A helical phenylalanine, approached by both CDR1 and CDR3 of the starting nanobody, is the landmark of this site on a PIN domain-containing protein from Algoriphagus. The rest of the site mixes hydrophobic side chains with lysines and acidic residues. Every structure and binding outcome here comes from a prediction model, and none is measured.

Target: MASSYFLDSDVILDFLLKRLPFNIGAKQIFQLSFNHRVKIFVSSLAITNVHYICTKAVGKEESLLLLEELADLVKILSVGEKEIFSAMKSGFPDFEDAIQHFTALQDSQIEGIITRNTADFRKSKLPIYSPESFLALFK

Starting nanobody: QVQLVESGGGLVQAGGSLRLSCAASGIIDRIGVMAWYRQDPGKQRALVARIRRNGSTYYDDSVKGRFTISRDNAKNTVHLQMNSLKPEDTAVYYCNALDYLDLEYYWGQGTQVTVSS

Backbone model:
Amino acid sequence: MASSYFLDSDVILDFLLKRLPFNIGAKQIFQLSFNHRVKIFVSSLAITNVHYICTKAVGKEESLLLLEELADLVKILSVGEKEIFSAMKSGFPDFEDAIQHFTALQDSQIEGIITRNTADFRKSKLPIYSPESFLALFK
Amino acid sequence: QVQLVESGGGLVQAGGSLRLSCAASGIIDRIGVMAWYRQDPGKQRALVARIRRNGSTYYDDSVKGRFTISRDNAKNTVHLQMNSLKPEDTAVYYCNALDYLDLEYYWGQGTQVTVSS
């Protein structure tokens, strides 16, 4: 059975916008998903943030096309009232990262969070991986 | 990488039909959206039709109702059925595909379609 991980929006952007040098690891993570080696979960909040930034970089039409292609590689988790209120009370340094953390907790199959900002998730109850440390699990 | 090879172009009288085909080869298991573009002399390539892996389609207004794009994901081929052809459809038609893991667009060599009055 493929293991499940939650992915932060910056790693999605690294992949879609080819942001060097980070896109190399991001591509490898999505290649694992494509090959059914892992299941990748993202939040609905991350999707909206990714759309906003991608639209500025490549325009609306291309941004939506890239998101449609991404949807084949990920499972989207809804951000609801419970995640928002939990984030408000959490003491995380960054409110958006708190929302991501509580969204990841919705699904007990999720074994960790992949993010470039591991320090921002120091309060997380899930294991936190950089892209590099995550990929090391598959070497 | 991905190589695209078009076929099915040619000369046809107005009101006639042609079917364009495009076969992908190389690293083909990660082809996302595929499309047909056309180019008039002296102009830039313009999108004619686009199809995603899930079958969702888009058509330029000038070809809606006359052209149908389809794809066979198992063979990584895309087709353009062109009906009710008009002289203004005369162009070089190019196959286009996205490799969605490299996020690179690939182009075929083009095939000439000529519609005579």

Numbering runs sequentially along each chain, with no antibody scheme. The landmark is target Phe34, which touches binder Asp29, Arg30, Tyr100 and Leu101. Further along CDR3, Asp102 and Glu104 pair with target Lys27 and Lys18, respectively, and Leu103 rests on target Phe15 and Leu16. In CDR2, Arg52 faces target Glu68 and Glu69.

The first mutant combines p.Gly32Met, p.Arg52Met and p.Leu101Thr, and its predicted affinity is much lower than the starting design's. Methionine cannot keep the salt bridges from Arg52 to target Glu68 and Glu69, and threonine offers less hydrophobic surface to target Gln31 and Phe34. Binder Gly32, in CDR1, only grazes target Glu69. The mutant cannot be placed reliably, so these losses are inferred from chemistry.

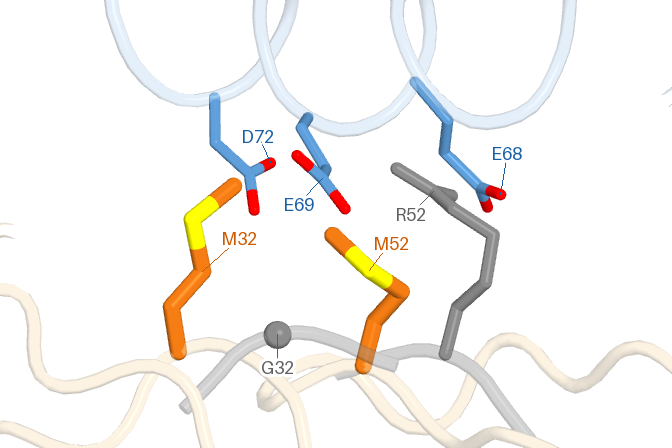
The substitutions p.Arg52Met and p.Gly32Met, with old side chains in gray and new ones in orange, near target Glu68, Glu69 and Asp72 in blue. Throughout, dashed lines are the polar contacts of just the one model drawn; only those that persist from model to model count as bonds in the text.

With p.Val33Ile, p.Leu101Ile and p.Asp102Glu, computed binding is essentially unchanged. Binder Ile33 keeps the contact with target Leu65 and adds packing and a backbone hydrogen bond to target Glu69. Ile101 stays on target Gln31 but trades Phe34 for Phe30, while Glu102 preserves the salt bridge to target Lys27. These conservative changes seem tolerated as a set, but they are not carried forward.

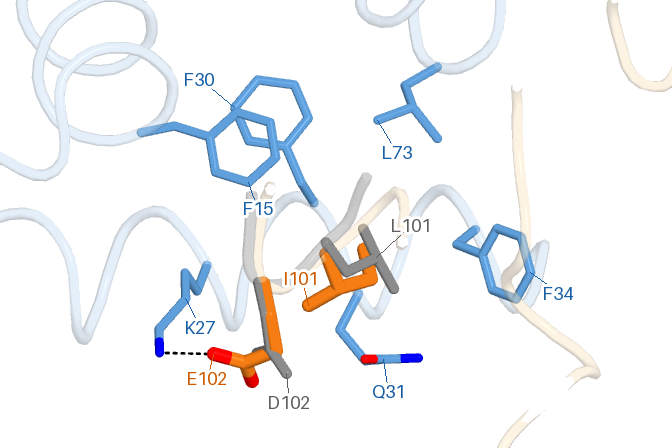
The substitutions p.Leu101Ile and p.Asp102Glu beside target Lys27, Phe30, Gln31 and Phe34.

Combining p.Asp29Ile, p.Arg50Gln and p.Leu103Ile sends computed binding sharply down. In the starting design, Asp29 lies against target Phe34 and Arg50 against target Leu65, while Leu103 covers target Phe15 and Leu16. Isoleucine branches closer to the backbone and may fit that surface poorly, but there is no dependable pose to show which change matters.

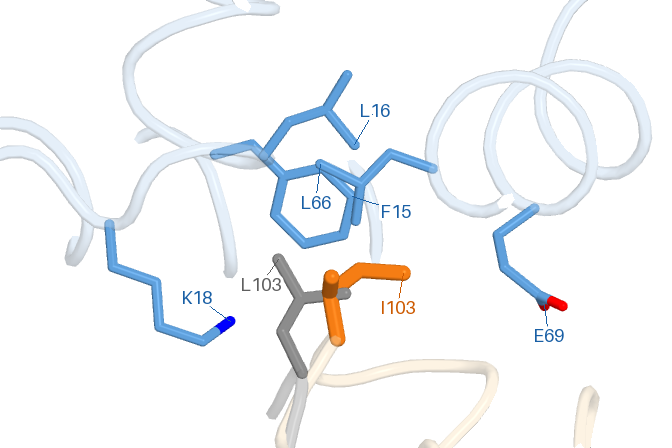
The substitution p.Leu103Ile with target Phe15, Leu16, Lys18, Leu66 and Glu69.

For p.Arg52Ser, p.Leu103Asn and p.Tyr105Arg together, predicted affinity is far lower. The binding mode becomes uncertain, and each change could plausibly hurt. Serine removes the charge facing target Glu68 and Glu69, and asparagine brings a polar amide to a hydrophobic patch. Arginine replaces a tyrosine that both leans on target Glu62 and hydrogen-bonds to it.

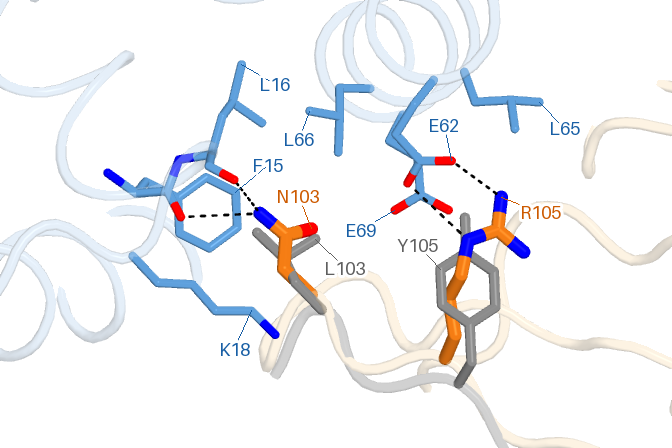
The substitutions p.Leu103Asn and p.Tyr105Arg near target Phe15, Leu16, Glu62 and Leu65.

On its own, p.Leu103Arg lowers predicted affinity. The leucine sits on target Phe15 and Leu16 and makes a backbone hydrogen bond with target Lys18. No trustworthy pose emerges for the arginine, but a positive charge probably suits neither the nonpolar surface nor the neighbouring lysine.

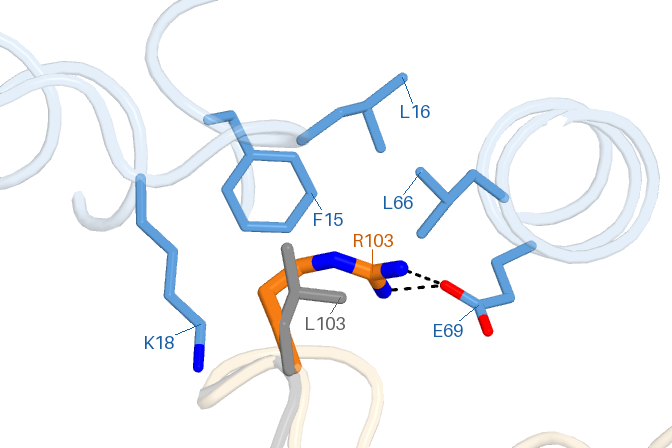
The substitution p.Leu103Arg beside target Phe15, Leu16 and Lys18.

The next mutant carries p.Gly32Asp, p.Arg52Asn and p.Leu103Ile, and computed binding goes down. Near target Glu68 and Glu69, it adds an acid and removes a base, which should spoil the charge match. It also reshapes the side chain on target Phe15 and Leu16. Its own contacts are too uncertain to read.

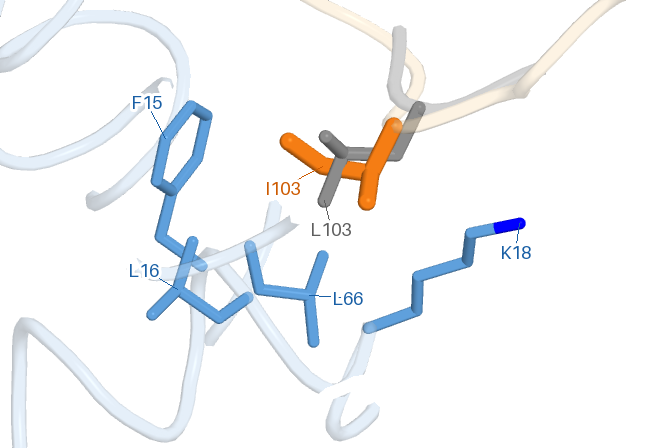
The substitution p.Leu103Ile with target Phe15, Leu16, Lys18 and Leu66.

When p.Arg50Glu, p.Leu98Ile and p.Leu103Trp come together, predicted affinity is much lower. Binder Leu98 only brushes target Leu65 and Glu69, so it has little direct contact to lose. Glu50 would bring negative charge toward an acidic helix, and tryptophan may be too large for the place Leu103 occupies. Without a reliable pose, both ideas remain conjecture.

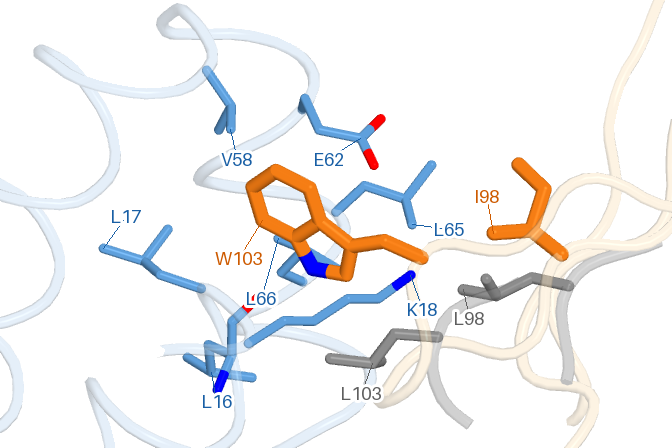
The substitutions p.Leu103Trp and p.Leu98Ile, overlaid on the earlier design's pose, with target Leu16, Lys18, Glu62, Leu65 and Leu66.

A mutant with p.Arg30Trp, p.Arg52Phe and p.Tyr105Leu has lower predicted affinity. Replacing binder Arg30 removes a positive charge close to target Lys27, which could be helpful. However, the other changes give up the salt bridges to target Glu68 and Glu69 and the hydrogen bond to target Glu62. The hydrophobic replacements find no convincing arrangement of their own.

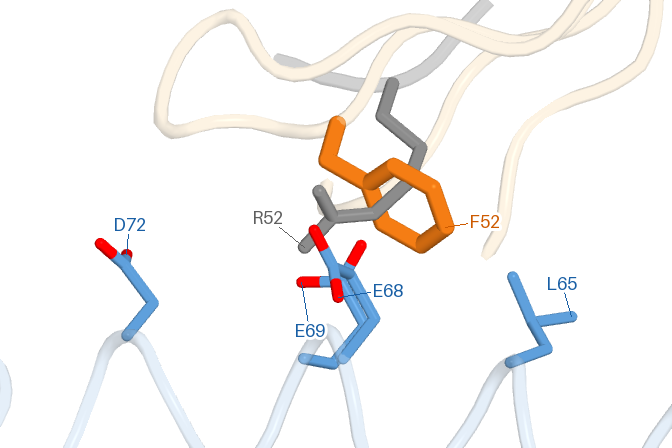
The substitution p.Arg52Phe facing target Leu65, Glu68, Glu69 and Asp72.

With p.Asp29Glu, p.Leu98Pro and p.Leu103Met, computed binding goes down steeply. The acid beside target Phe34 grows longer, and a more flexible chain replaces the leucine on target Phe15 and Leu16. Proline at the base of CDR3 could also distort the loop, although the complex is too poorly defined to confirm that.

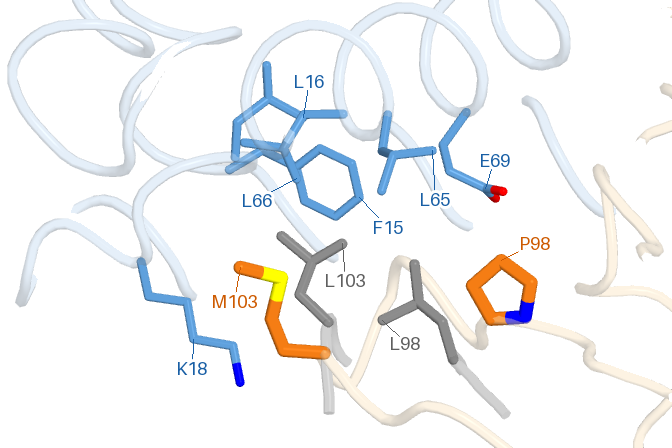
The substitutions p.Leu103Met and p.Leu98Pro near target Phe15, Leu16, Leu65 and Glu69.

Putting p.Arg52Asn, p.Leu103Phe and p.Glu104Met together gives lower predicted affinity. The binder loses the charges that pair with target Glu68, Glu69 and Lys18, and position 103 becomes bulkier. No clear pose results, so the cost cannot be divided among the substitutions.

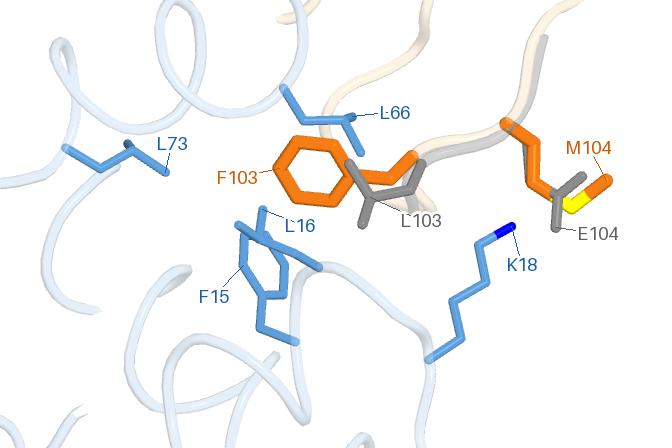
The substitutions p.Leu103Phe and p.Glu104Met, overlaid on the earlier design's pose, with target Phe15, Leu16 and Lys18.

The single substitution p.Asp102Phe makes predicted affinity far lower. Asp102 forms a salt bridge with target Lys27, which a phenyl ring cannot do, and the mutant has no well-defined placement. Since glutamate keeps that bridge in the earlier neutral mutant, the negative charge is probably what counts here.

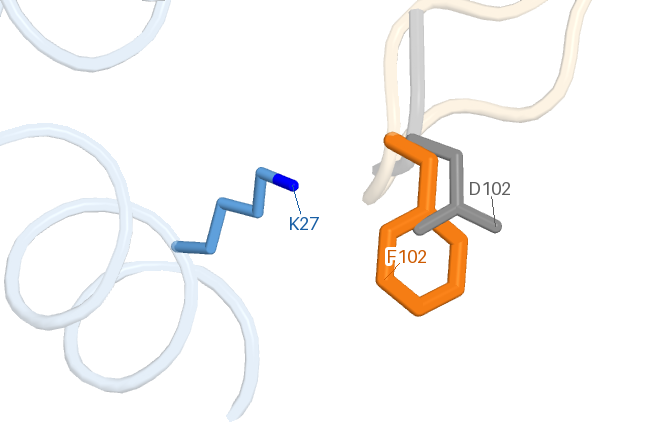
The substitution p.Asp102Phe beside target Lys27.

Taken alone, p.Gly32Asp brings computed binding down. Glycine makes only marginal contact with target Glu69, and aspartate may crowd that spot, repel the glutamate or restrict the loop. The pose is too uncertain to distinguish these possibilities. The starting nanobody remains the best design so far.

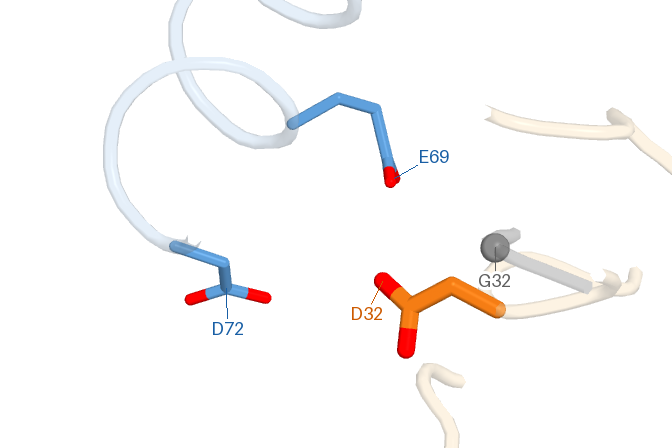
The substitution p.Gly32Asp near target Glu69 and Asp72.

With p.Tyr100Phe, predicted affinity is much higher. The tyrosine in CDR3 lies against target Phe34 and Leu73, whereas the phenylalanine settles among target Phe15, Leu16, Leu66, Glu69, Leu70 and Leu73. Losing the hydroxyl probably lets the ring enter this largely nonpolar pocket without burying a polar group.

The gain comes despite lost salt bridges from binder Arg52 to target Glu69 and from binder Glu104 to target Lys18. Leu103 also exchanges its backbone hydrogen bond to that lysine for packing. This mutant becomes the best design so far, and Phe100 is carried forward.

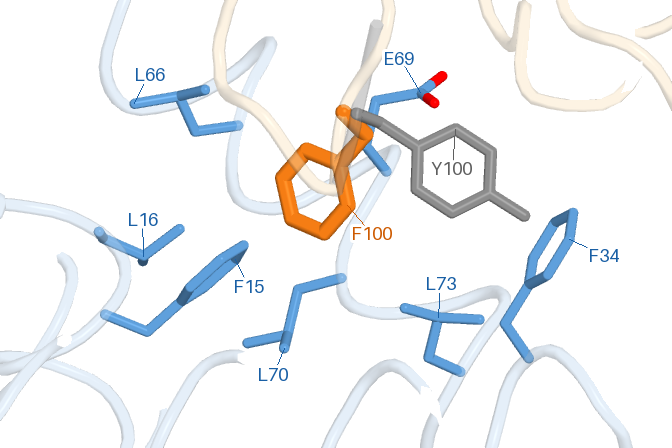
The substitution p.Tyr100Phe among target Phe15, Leu16, Phe34, Leu66, Glu69, Leu70 and Leu73.

Adding p.Leu103Phe to that design drives computed binding far down. The new ring keeps target Phe15 and Leu16, reaches Leu66 and Glu69, and regains the backbone hydrogen bond to Lys18. Meanwhile, binder Phe100 loses target Leu16, Leu66 and Leu70. The rings appear to compete for one pocket, so a substitution that gains contacts locally can still cost its neighbour more. Leu103 stays.

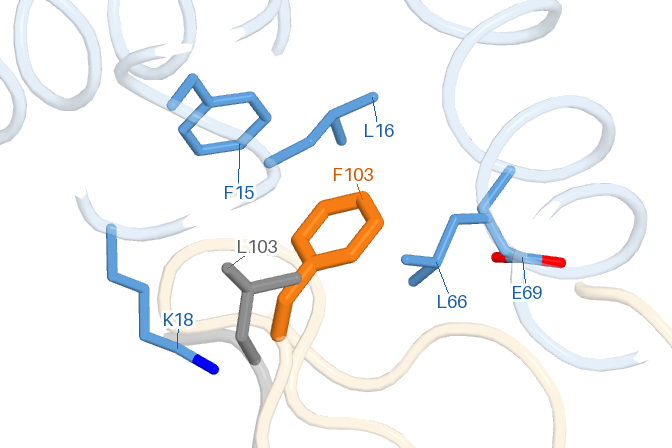
The substitution p.Leu103Phe with target Phe15, Leu16, Lys18, Leu66 and Glu69.

On the same background, p.Arg50Leu gives much lower predicted affinity. In the best design so far, Arg50 forms a salt bridge with target Glu68, while leucine finds no lasting contact. Binder Arg52 picks up a bridge to Glu68 but loses its hydrogen bond to that residue's backbone. This rearrangement apparently fails to compensate, and Arg50 is retained.

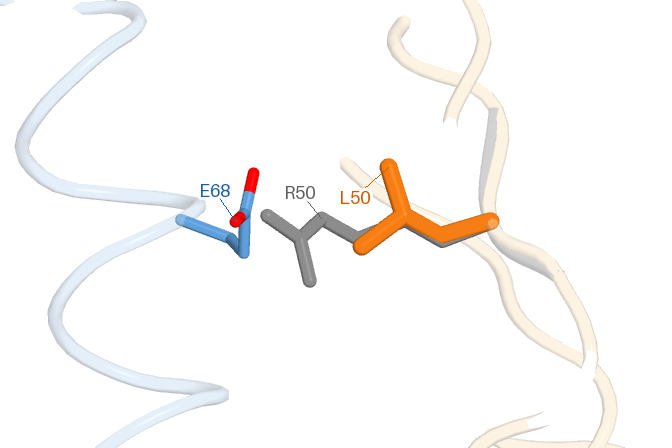
The substitution p.Arg50Leu near target Glu68, with the old binder overlaid on the new pose.

Introducing p.Arg30Tyr, p.Leu101Ile and p.Asp102Glu makes computed binding go up. Tyr30 keeps the contact with target Phe34, adds Leu73 and removes the positive charge near Lys27. Ile101 holds target Phe30 and Gln31 while shifting from Phe34 to Lys27, and Glu102 maintains the salt bridge to that lysine.

Elsewhere, binder Arg53 reaches target Phe34, and Leu103 and Glu104 recover their polar contacts with target Lys18. Arg50 loses its bridge to target Glu68, and Val33 its packing against target Glu69. Tyr30 is a tempting explanation, because the other substitutions also occur in the neutral mutant, but nothing isolates it. All three join the best design so far.

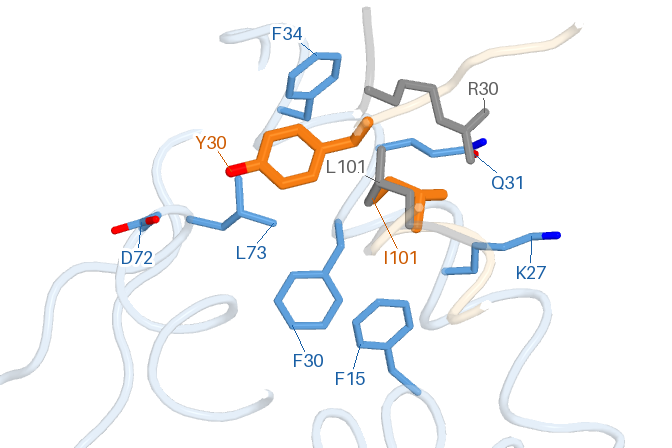
The substitutions p.Leu101Ile and p.Arg30Tyr with target Lys27, Phe30, Gln31, Phe34 and Leu73.

From there, p.Tyr30Leu, p.Gly32Met and p.Phe100Val yield lower predicted affinity. All the new side chains touch target Phe34, but Leu30 no longer reaches target Leu73. Val100 keeps target Glu69 and loses Phe15, Leu16, Leu66, Leu70 and Leu73. Vacating that pocket is the likeliest cause, though the substitutions are not tested separately, and none is kept.

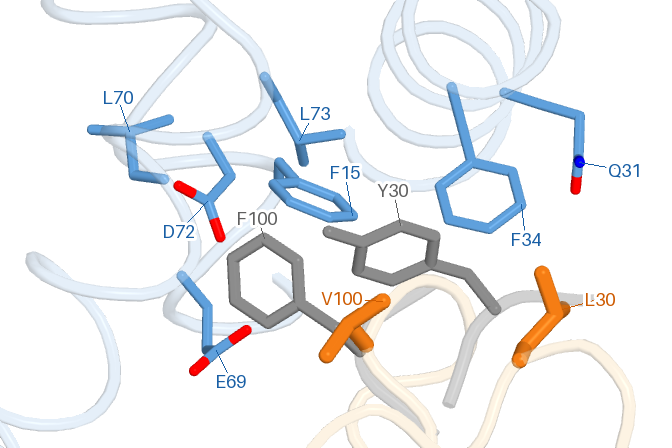
The substitutions p.Phe100Val and p.Tyr30Leu near target Phe15, Phe34, Glu69, Leu70 and Leu73.

The best design overall carries p.Arg30Tyr, p.Tyr100Phe, p.Leu101Ile and p.Asp102Glu. Its predicted affinity is much higher than the starting nanobody's, and its interface is modelled with moderate confidence.

Final nanobody: QVQLVESGGGLVQAGGSLRLSCAASGIIDYIGVMAWYRQDPGKQRALVARIRRNGSTYYDDSVKGRFTISRDNAKNTVHLQMNSLKPEDTAVYYCNALDFIELEYYWGQGTQVTVSS

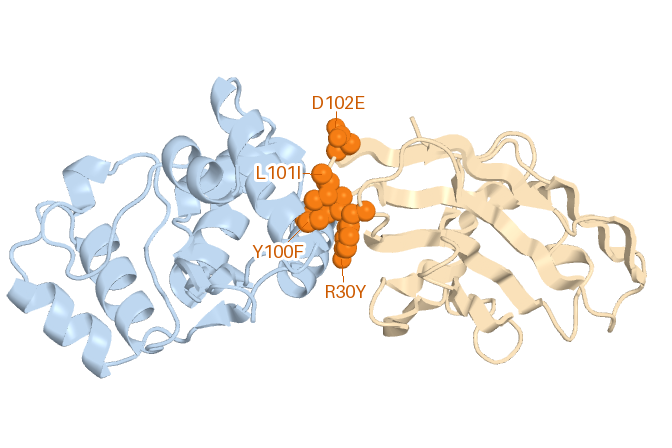
The whole final complex, with the target in pale blue, the binder in pale orange and the side chains that differ from the start as orange spheres.

For this target, the predictions favor phenylalanine at binder position 100, seated among target Phe15, Leu16, Leu66, Leu70 and Leu73, with leucine beside it at 103. Around that core, they favor an acid at 102 for target Lys27 and arginine at 50 near the acidic helix. Support for the other binder positions comes from contacts and combined substitutions only: Arg52 for target Glu68 and Asp72, Glu104 for target Lys18, Tyr105 for target Glu62 and Leu65, Tyr30 for target Phe34 and Leu73, and a branched hydrophobic residue at 101 for target Phe30 and Gln31.

On the binder, the predictions argue against a hydroxyl on the ring at 100, and probably against a small side chain there. They also disfavor an aromatic ring or positive charge at 103, an acid in place of Gly32, and hydrophobic replacements for the charges at 50 and 102.